Design review of an antibody Fv against a RelE/ParE family toxin

The target is a type II toxin-antitoxin system RelE/ParE family toxin from Chloroflexota: MYQLKLTSRAQRQLDKLPAEDLGRIVAALQQLGGNPRPSGAKKLRGSIYRIRVGDWRIIYAVLDKDNLIIVGKIARRSKDTYDRMKDLF

The starting Fv is: VH: QVQLVQSGAEVKKPGASVKVSCKGSGYTSNFYSFHWVRQAPGQRLEWIGEILLYNGVTRYNQKFKGRVTLTVDISASTAYMELSSLRSEDTAVYYCARSLLNNSEFDIWGQGTLVTVSS VL: DVVMTQSPLSLPVTPGEPASISCRSSQSLLTELGQNFLNWYLQKPGQSPQLLIYGASNRASGVPDRFSGSGSGTDFTLKISRVEAEDVGVYYCMQDLYLPLTFGQGTKVEIK

This is the structural model for those sequences.
């Protein structure tokens, strides 16, 4: 079971989610703890992955050495900002 | 503004249990963790465990394994810590603290609850 | 458990002068993404702890800029550029990378 942490950016994005999307996003985040690389995950670069939840994208890092997942961004799919993915963390 | 208000001081005998409450207010969401931390007289702060407000998932310091139970009442925005089989060394101020979801930067702390265990 | 060791444990200061507190961890708190999982708290006399610094170097909301954190891996420092009377209390470092979360012994800062 991986420990899940959010960056300040990701937490602010989570706090701003529409109520109708919030439950699905939180459930997806919690499921990453038991399965950090679910079948729908796309490896972006290095330890960084993306999953899709409806119109939302969750960008996260899997740090296997530390048994740790760090969520860097939660945003709608139309806002593609993959420049400097390391800066998300 | 976010606040954590804890229940009042308790005096207990060895072998008893204590249940401390921590009521949160001022949240915009329920995606925070509640942590419990204690401080015995003259000692460092000691982490007891964590519970997610959203779904009640817990993580415990193994030092307290079998003696501590953390719970939440989501509708009341209240977290509880129950410590059983009390010993004199459990005399401490017990704090609840909030962090971001599964994070541990404790940005808001309750006022503390003194639990005294004496024969 | 990760052992957190603070130095000094007692720090008498003159108001207006700088102060520096060291914290060492028995394991690295630096992830491969360059994040350090080290926090600093101040517990003023008779009060609950309050967060000063998170992620080794980020000031918490409302914390004066005279407080700064630095360091990486196993060695961390909290600095107060000019100590004020309201800064007295016990300062704790805490690591939040490994369970159980662990605190240093505390450094008591007091006016001499």
């Amino acid at each position: 079971m991986y420990q899940l942490k959010l960056t300040s950016r990701a937490q602010r994005q989570l706090d701003k989610l529409p109520a109708e999307d919030l439950g699905r996003i939180v459930a997806a985040l919690q499921q990453l703890g038991g399965n950090p690389r679910p079948s729908g995950a796309k490896k972006l670069r290095g330890s960084i992955y993306r999953i899709r939840v409806g119109d939302w994208r969750i960008i996260y890092a899997v740090l296997d050495k530390d048994n740790l997942i760090i969520v860097g961004k939660i945003a709608r799919r139309s806002k593609d900002t993959y420049d400097r993915m390391k800066d998300l963390f | 503004q976010v606040q954590l208000v804890q229940s009042g001081a308790e005096v207990k005998k060895p072998g008893a249990s204590v249940k401390v409450s921590c009521k949160g207010s001022g949240y915009t969401s329920n995606f925070y963790s509640f942590h419990w931390v204690r401080q015995a007289p003259g000692q460092r702060l000691e982490w007891i465990g964590e519970i997610l407000l959203y779904n009640g998932v817990t993580r415990y310091n193994q030092k307290f394994k079998g003696r501590v139970t953390l719970t939440v009442d989501i509708s009341a925005s209240t977290a509880y810590m129950e410590l059983s089989s009390l010993r004199s060394e459990d005399t401490a101020v017990y704090y609840c603290a909030r962090s971001l979801l599964n994070n541990s930067e404790f940005d808001i702390w309750g006022q503390g609850t003194l639990v005294t265990v004496s024969s | 458990d990760v052992v957190m060791t603070q130095s000094p444990l007692s720090l008498p200061v003159t108001p207006g002068e700088p102060a520096s507190i060291s914290c060492r961890s028995s394991q690295s708190l630096l992830t491969e993404l360059g994040q350090n999982f080290l926090n600093w708290y101040l517990q003023k006399p008779g009060q609950s702890p309050q967060l000063l610094i998170y992620g080794a170097s980020n000031r918490a909301s409302g914390v004066p800029d005279r407080f700064s954190g630095s360091g990486s891996g196993t060695d961390f420092t909290l600095k107060i550029s000019r100590v004020e009377a309201e800064d007295v209390g016990v300062y704790y470092c805490m690591q939040d990378l490994y369970l159980p979360l662990t605190f240093g012994q505390g450094t008591k800062v007091e006016i001499k």

Numbering runs sequentially along each chain rather than by an antibody scheme. Binder residues are marked heavy or light, and all others belong to the target. Every structure and every shift in binding here comes from prediction, not measurement.

The site centres on the target strand from Gln3 to Leu6, which both CDR3 loops meet. The heavy chain also covers a helical surface bearing Gln11, Leu14, Asp15, Leu22, Val26 and Gln30. The light chain lies against Lys5, Asp66 and a hydrophobic patch of Leu63, Leu68, Ile70 and Phe89. Each variant is ranked against the working design, the best so far.

Trial 1 combines heavy Tyr54Ala, heavy Asn103Ile and light Asp96Ser, and the variant is predicted to bind far less tightly than the start. Beforehand, heavy Tyr54 rests on Val26, heavy Asn103 hydrogen-bonds to the Leu6 backbone, and the backbone of light Asp96 bonds to Lys5. The variant cannot be placed reliably, so the loss has no identifiable source. The start remains the working design.

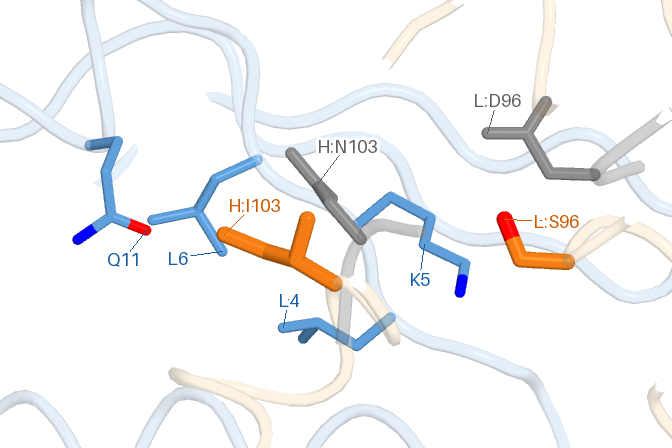
Heavy Asn103Ile and light Asp96Ser near Lys5 and Leu6, with old side chains gray, new ones orange and target residues blue. Here and below, any dashes link polar atoms that lie close in one sampled model; the text goes by what most predictions agree on, which may be fewer bonds.

Trial 2 swaps in heavy Phe31Leu and light Tyr98Lys, and the Fv ends up a stronger predicted binder. Heavy Leu31 touches Leu14 and Leu22, where the ring touched Leu22 and Val26. Light Lys98 replaces a hydrogen bond to Asp66 with a salt bridge, and light Leu99 gains contact with Gln3. Either the charge pairing or the leucine's fit could be responsible. Both substitutions are carried forward.

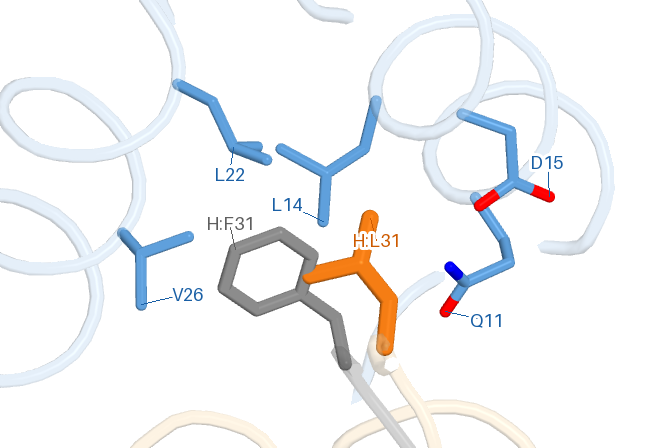
Heavy Phe31Leu among Leu14, Leu22 and Val26.

In trial 3, per the model, heavy Leu31Ile, light Glu32Asp and light Phe37Arg probably lower affinity. Heavy Ile31 keeps both leucine contacts, and light Asp32 trades Leu63 for a salt bridge with Lys65. Light Arg37 is the likeliest culprit, since it gives up Leu68 and Ile70 and puts a positive charge beside Lys5. None is kept.

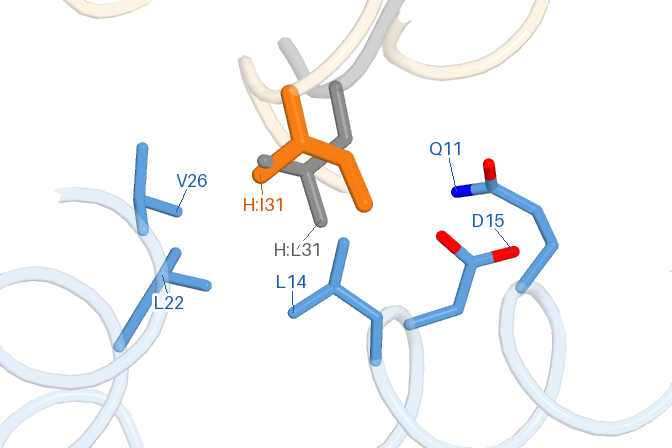
Heavy Leu31Ile beside Leu14, Asp15 and Leu22.

Introduced into the working design in trial 4, heavy Leu31Thr, heavy Leu52His and light Lys98Gln produce a predicted loss in binding. Heavy Thr31 retains Leu14 and Leu22 and adds hydrogen bonds to Gln11 and Asp15, while heavy residue 52 only grazes Gln30 in either form. Neutral light Gln98 loses the Asp66 salt bridge, which may outweigh those additions. The set is dropped.

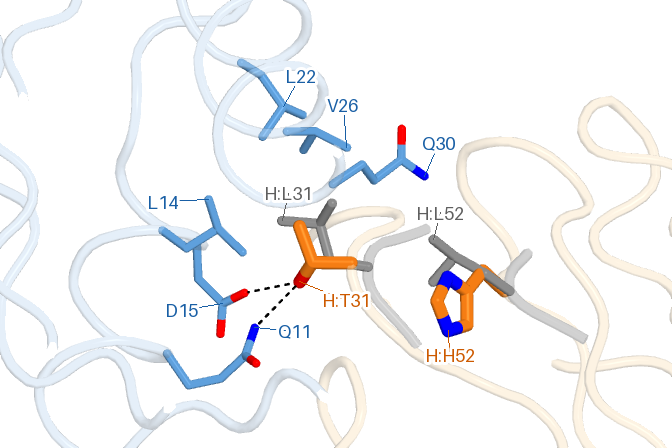
Heavy Leu31Thr and heavy Leu52His with Gln11, Leu14, Asp15 and Gln30.

In the trial 5 model, light Phe37Glu alone appears to leave the Fv far worse at binding, and it is discarded. The ring had covered Lys5, Leu68 and Ile70, and no dependable pose emerges without it. Glutamate could in principle pair with Lys5, so the result suggests that hydrophobic bulk matters more here than opposite charge.

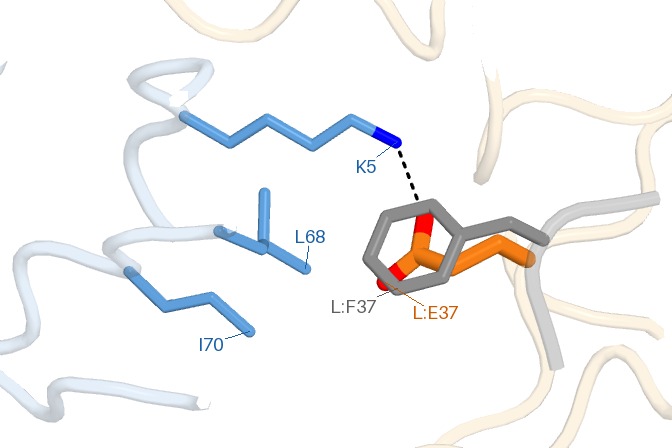
Light Phe37Glu facing Lys5, Leu68 and Ile70.

Trial 6 pairs heavy Asn103Asp with light Leu33Ile, giving a complex predicted to be far less tight. Light Ile33 keeps Leu63 and Phe89 and adds Ile70. Heavy Asp103 gains a salt bridge with Lys5 but loses the bond to the Leu6 backbone, perhaps because it lacks asparagine's side-chain donor. Contacts with Gln3 and Leu4 also go, suggesting a looser hold along the strand. Neither substitution stays.

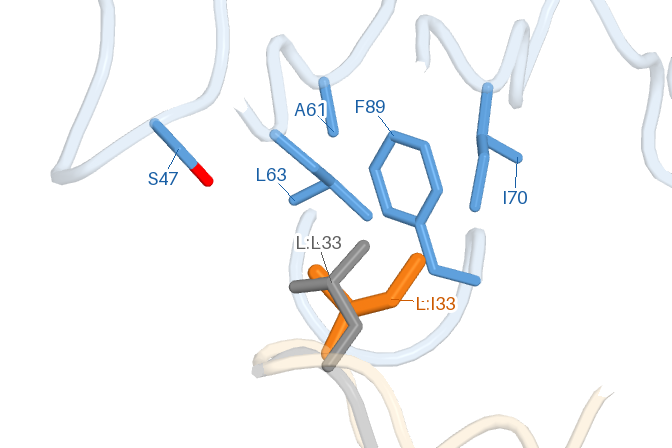
Light Leu33Ile against Leu63, Ile70 and Phe89.

Swap in heavy Arg59Leu, as trial 7 does, and the Fv is expected to bind much like the working design. The hydrogen bond to Gln3 goes and the leucine finds no lasting partner, while heavy Ser104 gains a bond to Lys5. The arginine's contact seems dispensable or offset, but without an improvement heavy Arg59 stays.

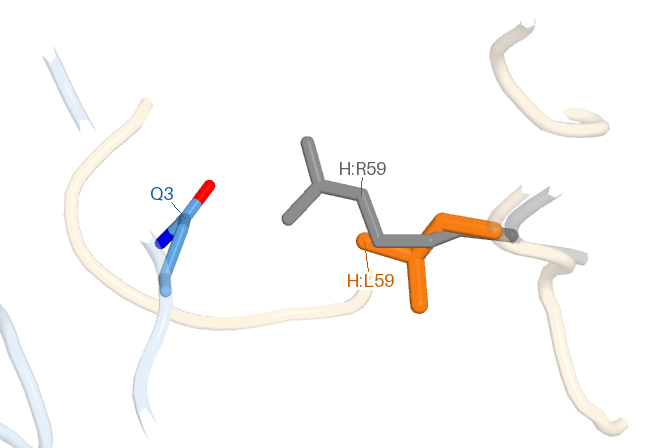
Heavy Arg59Leu near Gln3.

In trial 8, heavy Ser104Glu and light Leu99Asp probably reduce affinity, according to the model. Heavy Glu104 makes no consistent contact, and light Asp99 gives up most of the leucine's packing against Gln3. CDR-H3 contacts also shift: heavy Glu105 pairs with Lys5 and heavy Leu101 forms a backbone bond with Leu6, but heavy Asn103 loses its own bond there. The exchange seems unfavorable, and the pair is set aside.

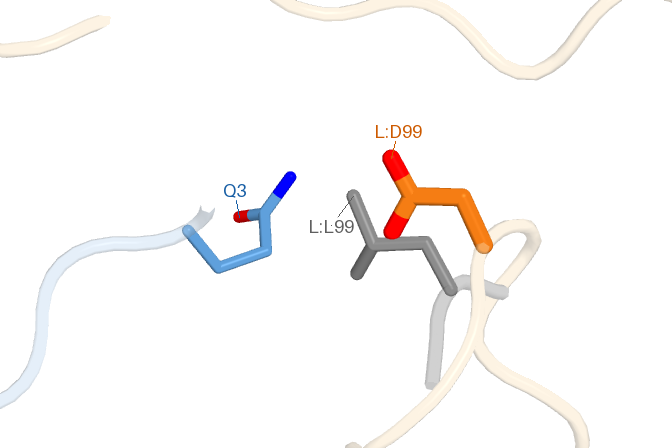
Light Leu99Asp next to Gln3.

Trial 9 introduces heavy Leu101Gln and heavy Asn103Met, which produce a large loss in computed binding. Heavy Leu101 had lain against Leu6 and bonded through its backbone to Gln11, but the glutamine only skims them. Methionine's side chain cannot reproduce the amide's bond to the Leu6 backbone. Loosening both holds plausibly explains the drop, and neither substitution is retained.

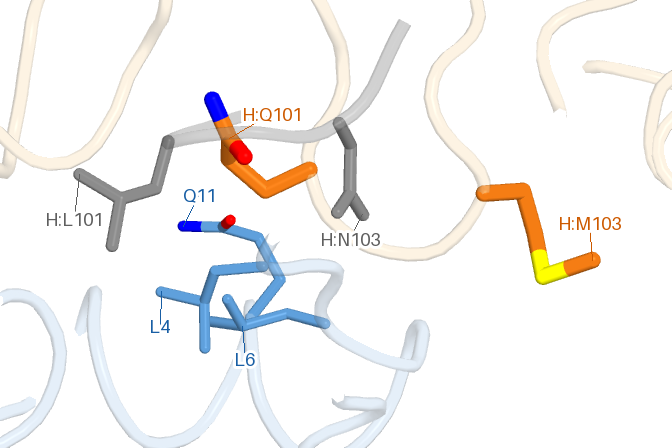
Heavy Leu101Gln and heavy Asn103Met near Leu4, Leu6 and Gln11, with the old binder laid onto the new pose.

As modelled in trial 10, light Phe37Tyr leaves the Fv about as good at binding as before. The tyrosine still covers Lys5 and Ile70, though not Leu68, and heavy Tyr54 picks up Gly23. A similar ring apparently does a similar job. The working design is unchanged.

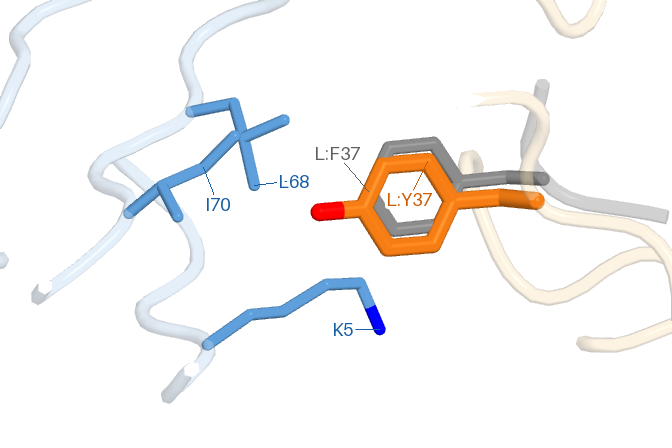
Light Phe37Tyr with Lys5, Leu68 and Ile70.

The light Phe37Trp variant of trial 11 is predicted to bind about as tightly as the working design. Tryptophan also holds Lys5 and Ile70. The heavy chain gains contacts with Leu4 and Val26 while CDR-L3 loses packing against Gln3 and Asp66, changes that may cancel. Light Phe37 stays, though all the aromatics tried seem to suit the position.

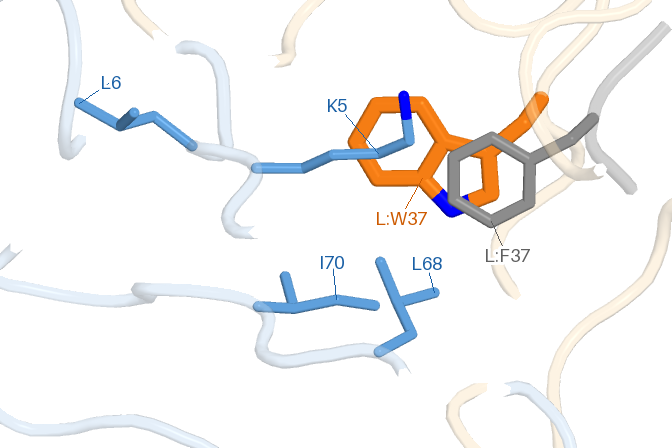
Light Phe37Trp with Lys5, Leu6, Leu68 and Ile70.

Trial 12 swaps in heavy Asn55Asp, light Glu32Lys and light Leu33Asn, and the Fv ends up a far weaker predicted binder. Heavy Asn55 had bonded to Gln30, both light residues had touched Leu63, and light Leu33 had also reached Phe89. A polar amide may suit that greasy patch poorly, but the new pose is too uncertain to confirm this. All are discarded.

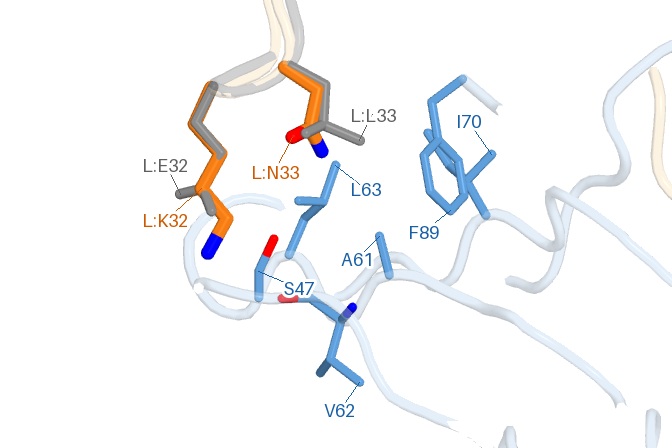
Light Leu33Asn and light Glu32Lys near Leu63, Ile70 and Phe89, with the variant laid onto the earlier design's pose.

In trial 13, per the model, heavy Asn102Met, heavy Ser104Tyr and light Asp96Trp probably cut affinity sharply. Their own contacts hardly explain it: heavy Met102 still meets Leu4, heavy Tyr104 remains marginal, and light Trp96 keeps its backbone bond to Lys5 while adding packing. One clue is that heavy Asn103 again loses its bond to Leu6. The working design stands.

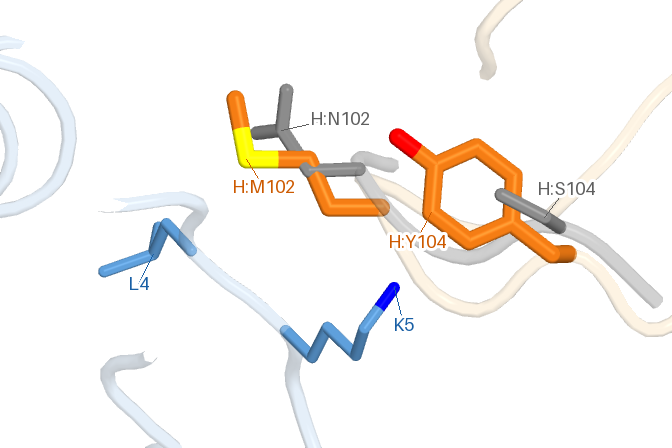
Heavy Asn102Met and heavy Ser104Tyr beside Leu4 and Lys5.

Introduced in trial 14, light Glu32Val and light Leu99Asn produce a large predicted loss in binding and are not kept. The original side chains lie against Leu63 and Gln3 respectively. Both replacements may weaken that packing, but with no trustworthy placement of the variant the cause stays open.

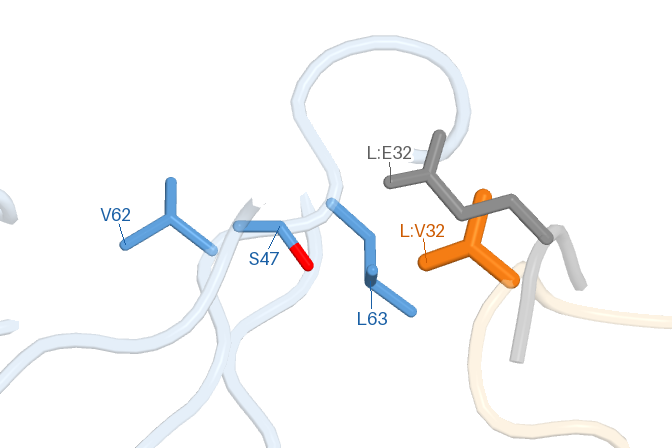
Light Glu32Val near Ser47, Val62 and Leu63, with the variant laid onto the earlier design's pose.

In the trial 15 model, heavy Val57Thr and heavy Ser104Leu appear to leave the Fv worse at binding. Heavy residue 57 only brushes Gln30 before and after, and heavy residue 104 stays at the fringe near Lys5. These contacts do not account for the decline. Both substitutions are dropped.

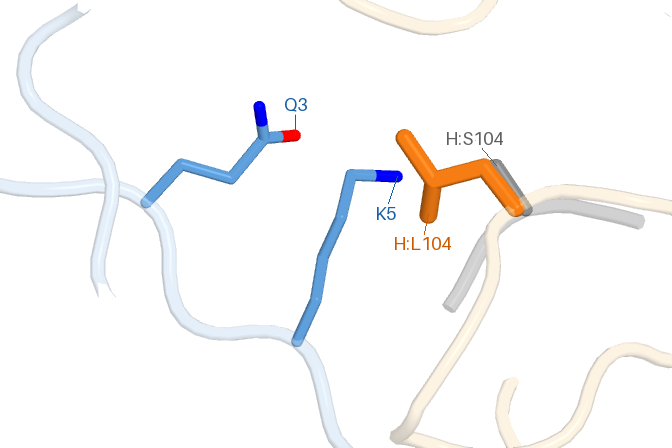
Heavy Ser104Leu near Gln3 and Lys5.

The heavy Leu100Arg variant of trial 16 is predicted to bind more tightly than the working design. Arginine preserves the leucine's contact with Gln11 and extends a positive charge to Asp15, while heavy Ser104 gains a hydrogen bond to Lys5. The new salt bridge with Asp15 is the likely benefit, and the substitution is carried forward.

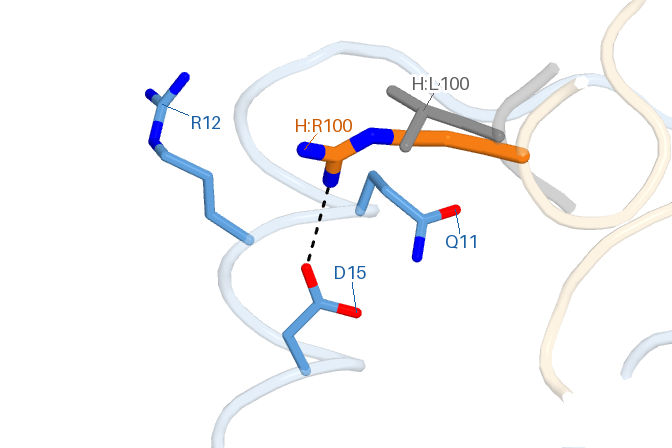
Heavy Leu100Arg alongside Gln11, Arg12 and Asp15.

Trial 17 swaps in heavy Arg100Tyr, heavy Asn102Phe and light Gln35Leu, and the Fv ends up a stronger predicted binder. Heavy Tyr100 gives up the salt bridge but lies against Leu6, Gln11, Leu14 and Asp15, hydrogen-bonding to Asp15 and the Gln11 backbone. Heavy Phe102 trades a hydrogen bond to Gln30 for wider packing across Leu4, Leu6, Leu29 and Gln30. Light residue 35 remains peripheral. Covering the target's leucines with two rings probably drives the gain, although no substitution is isolated. All three are kept.

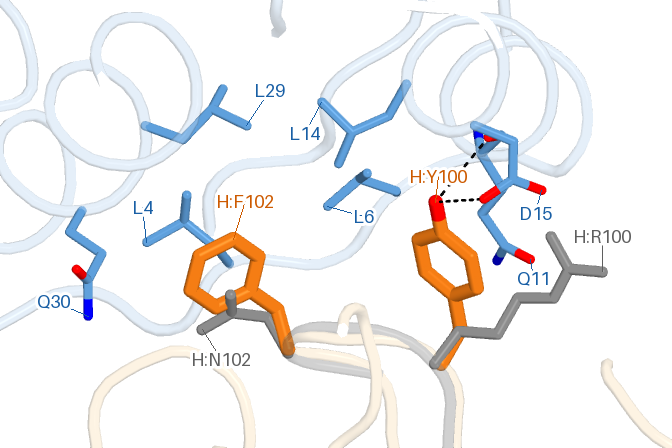
Heavy Arg100Tyr and heavy Asn102Phe among Leu4, Leu6, Gln11, Leu14, Asp15, Leu29 and Gln30.

The trial 17 variant ranks best overall, with a confidently modelled interface and far better predicted binding than the start. It differs from the start by heavy Phe31Leu, Leu100Tyr and Asn102Phe, and light Gln35Leu and Tyr98Lys: VH: QVQLVQSGAEVKKPGASVKVSCKGSGYTSNLYSFHWVRQAPGQRLEWIGEILLYNGVTRYNQKFKGRVTLTVDISASTAYMELSSLRSEDTAVYYCARSYLFNSEFDIWGQGTLVTVSS VL: DVVMTQSPLSLPVTPGEPASISCRSSQSLLTELGLNFLNWYLQKPGQSPQLLIYGASNRASGVPDRFSGSGSGTDFTLKISRVEAEDVGVYYCMQDLKLPLTFGQGTKVEIK

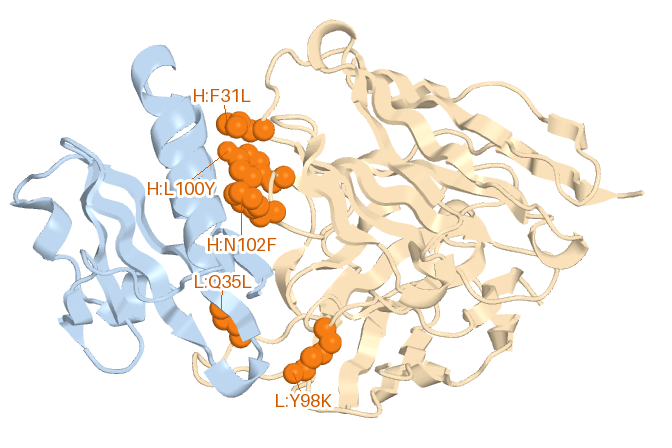
The whole final complex, with the target pale blue, the binder pale orange and side chains that differ from the start as orange spheres.

The predictions favor a binder that covers the target's hydrophobic surfaces while staying bonded to the strand from Gln3 to Leu6. On the heavy chain, that means a residue 100 able to bond to Asp15, best seen as tyrosine together with phenylalanine at 102, supported by leucines at 31 and 101 and tyrosine at 54. Heavy Asn103 looks worth preserving, since every variant that replaces it or loses its Leu6 bond ranks lower, although each carries several substitutions.

On the light chain, the predictions favor an aromatic at 37, leucine at 33 against Leu63 and Phe89, lysine at 98 opposite Asp66 and leucine at 99 beside Gln3. The clearest thing to avoid is a charge at light 37. Combined trials also caution against replacing light Glu32, enlarging heavy Ser104, or putting polar side chains at heavy 101, light 33 or light 99.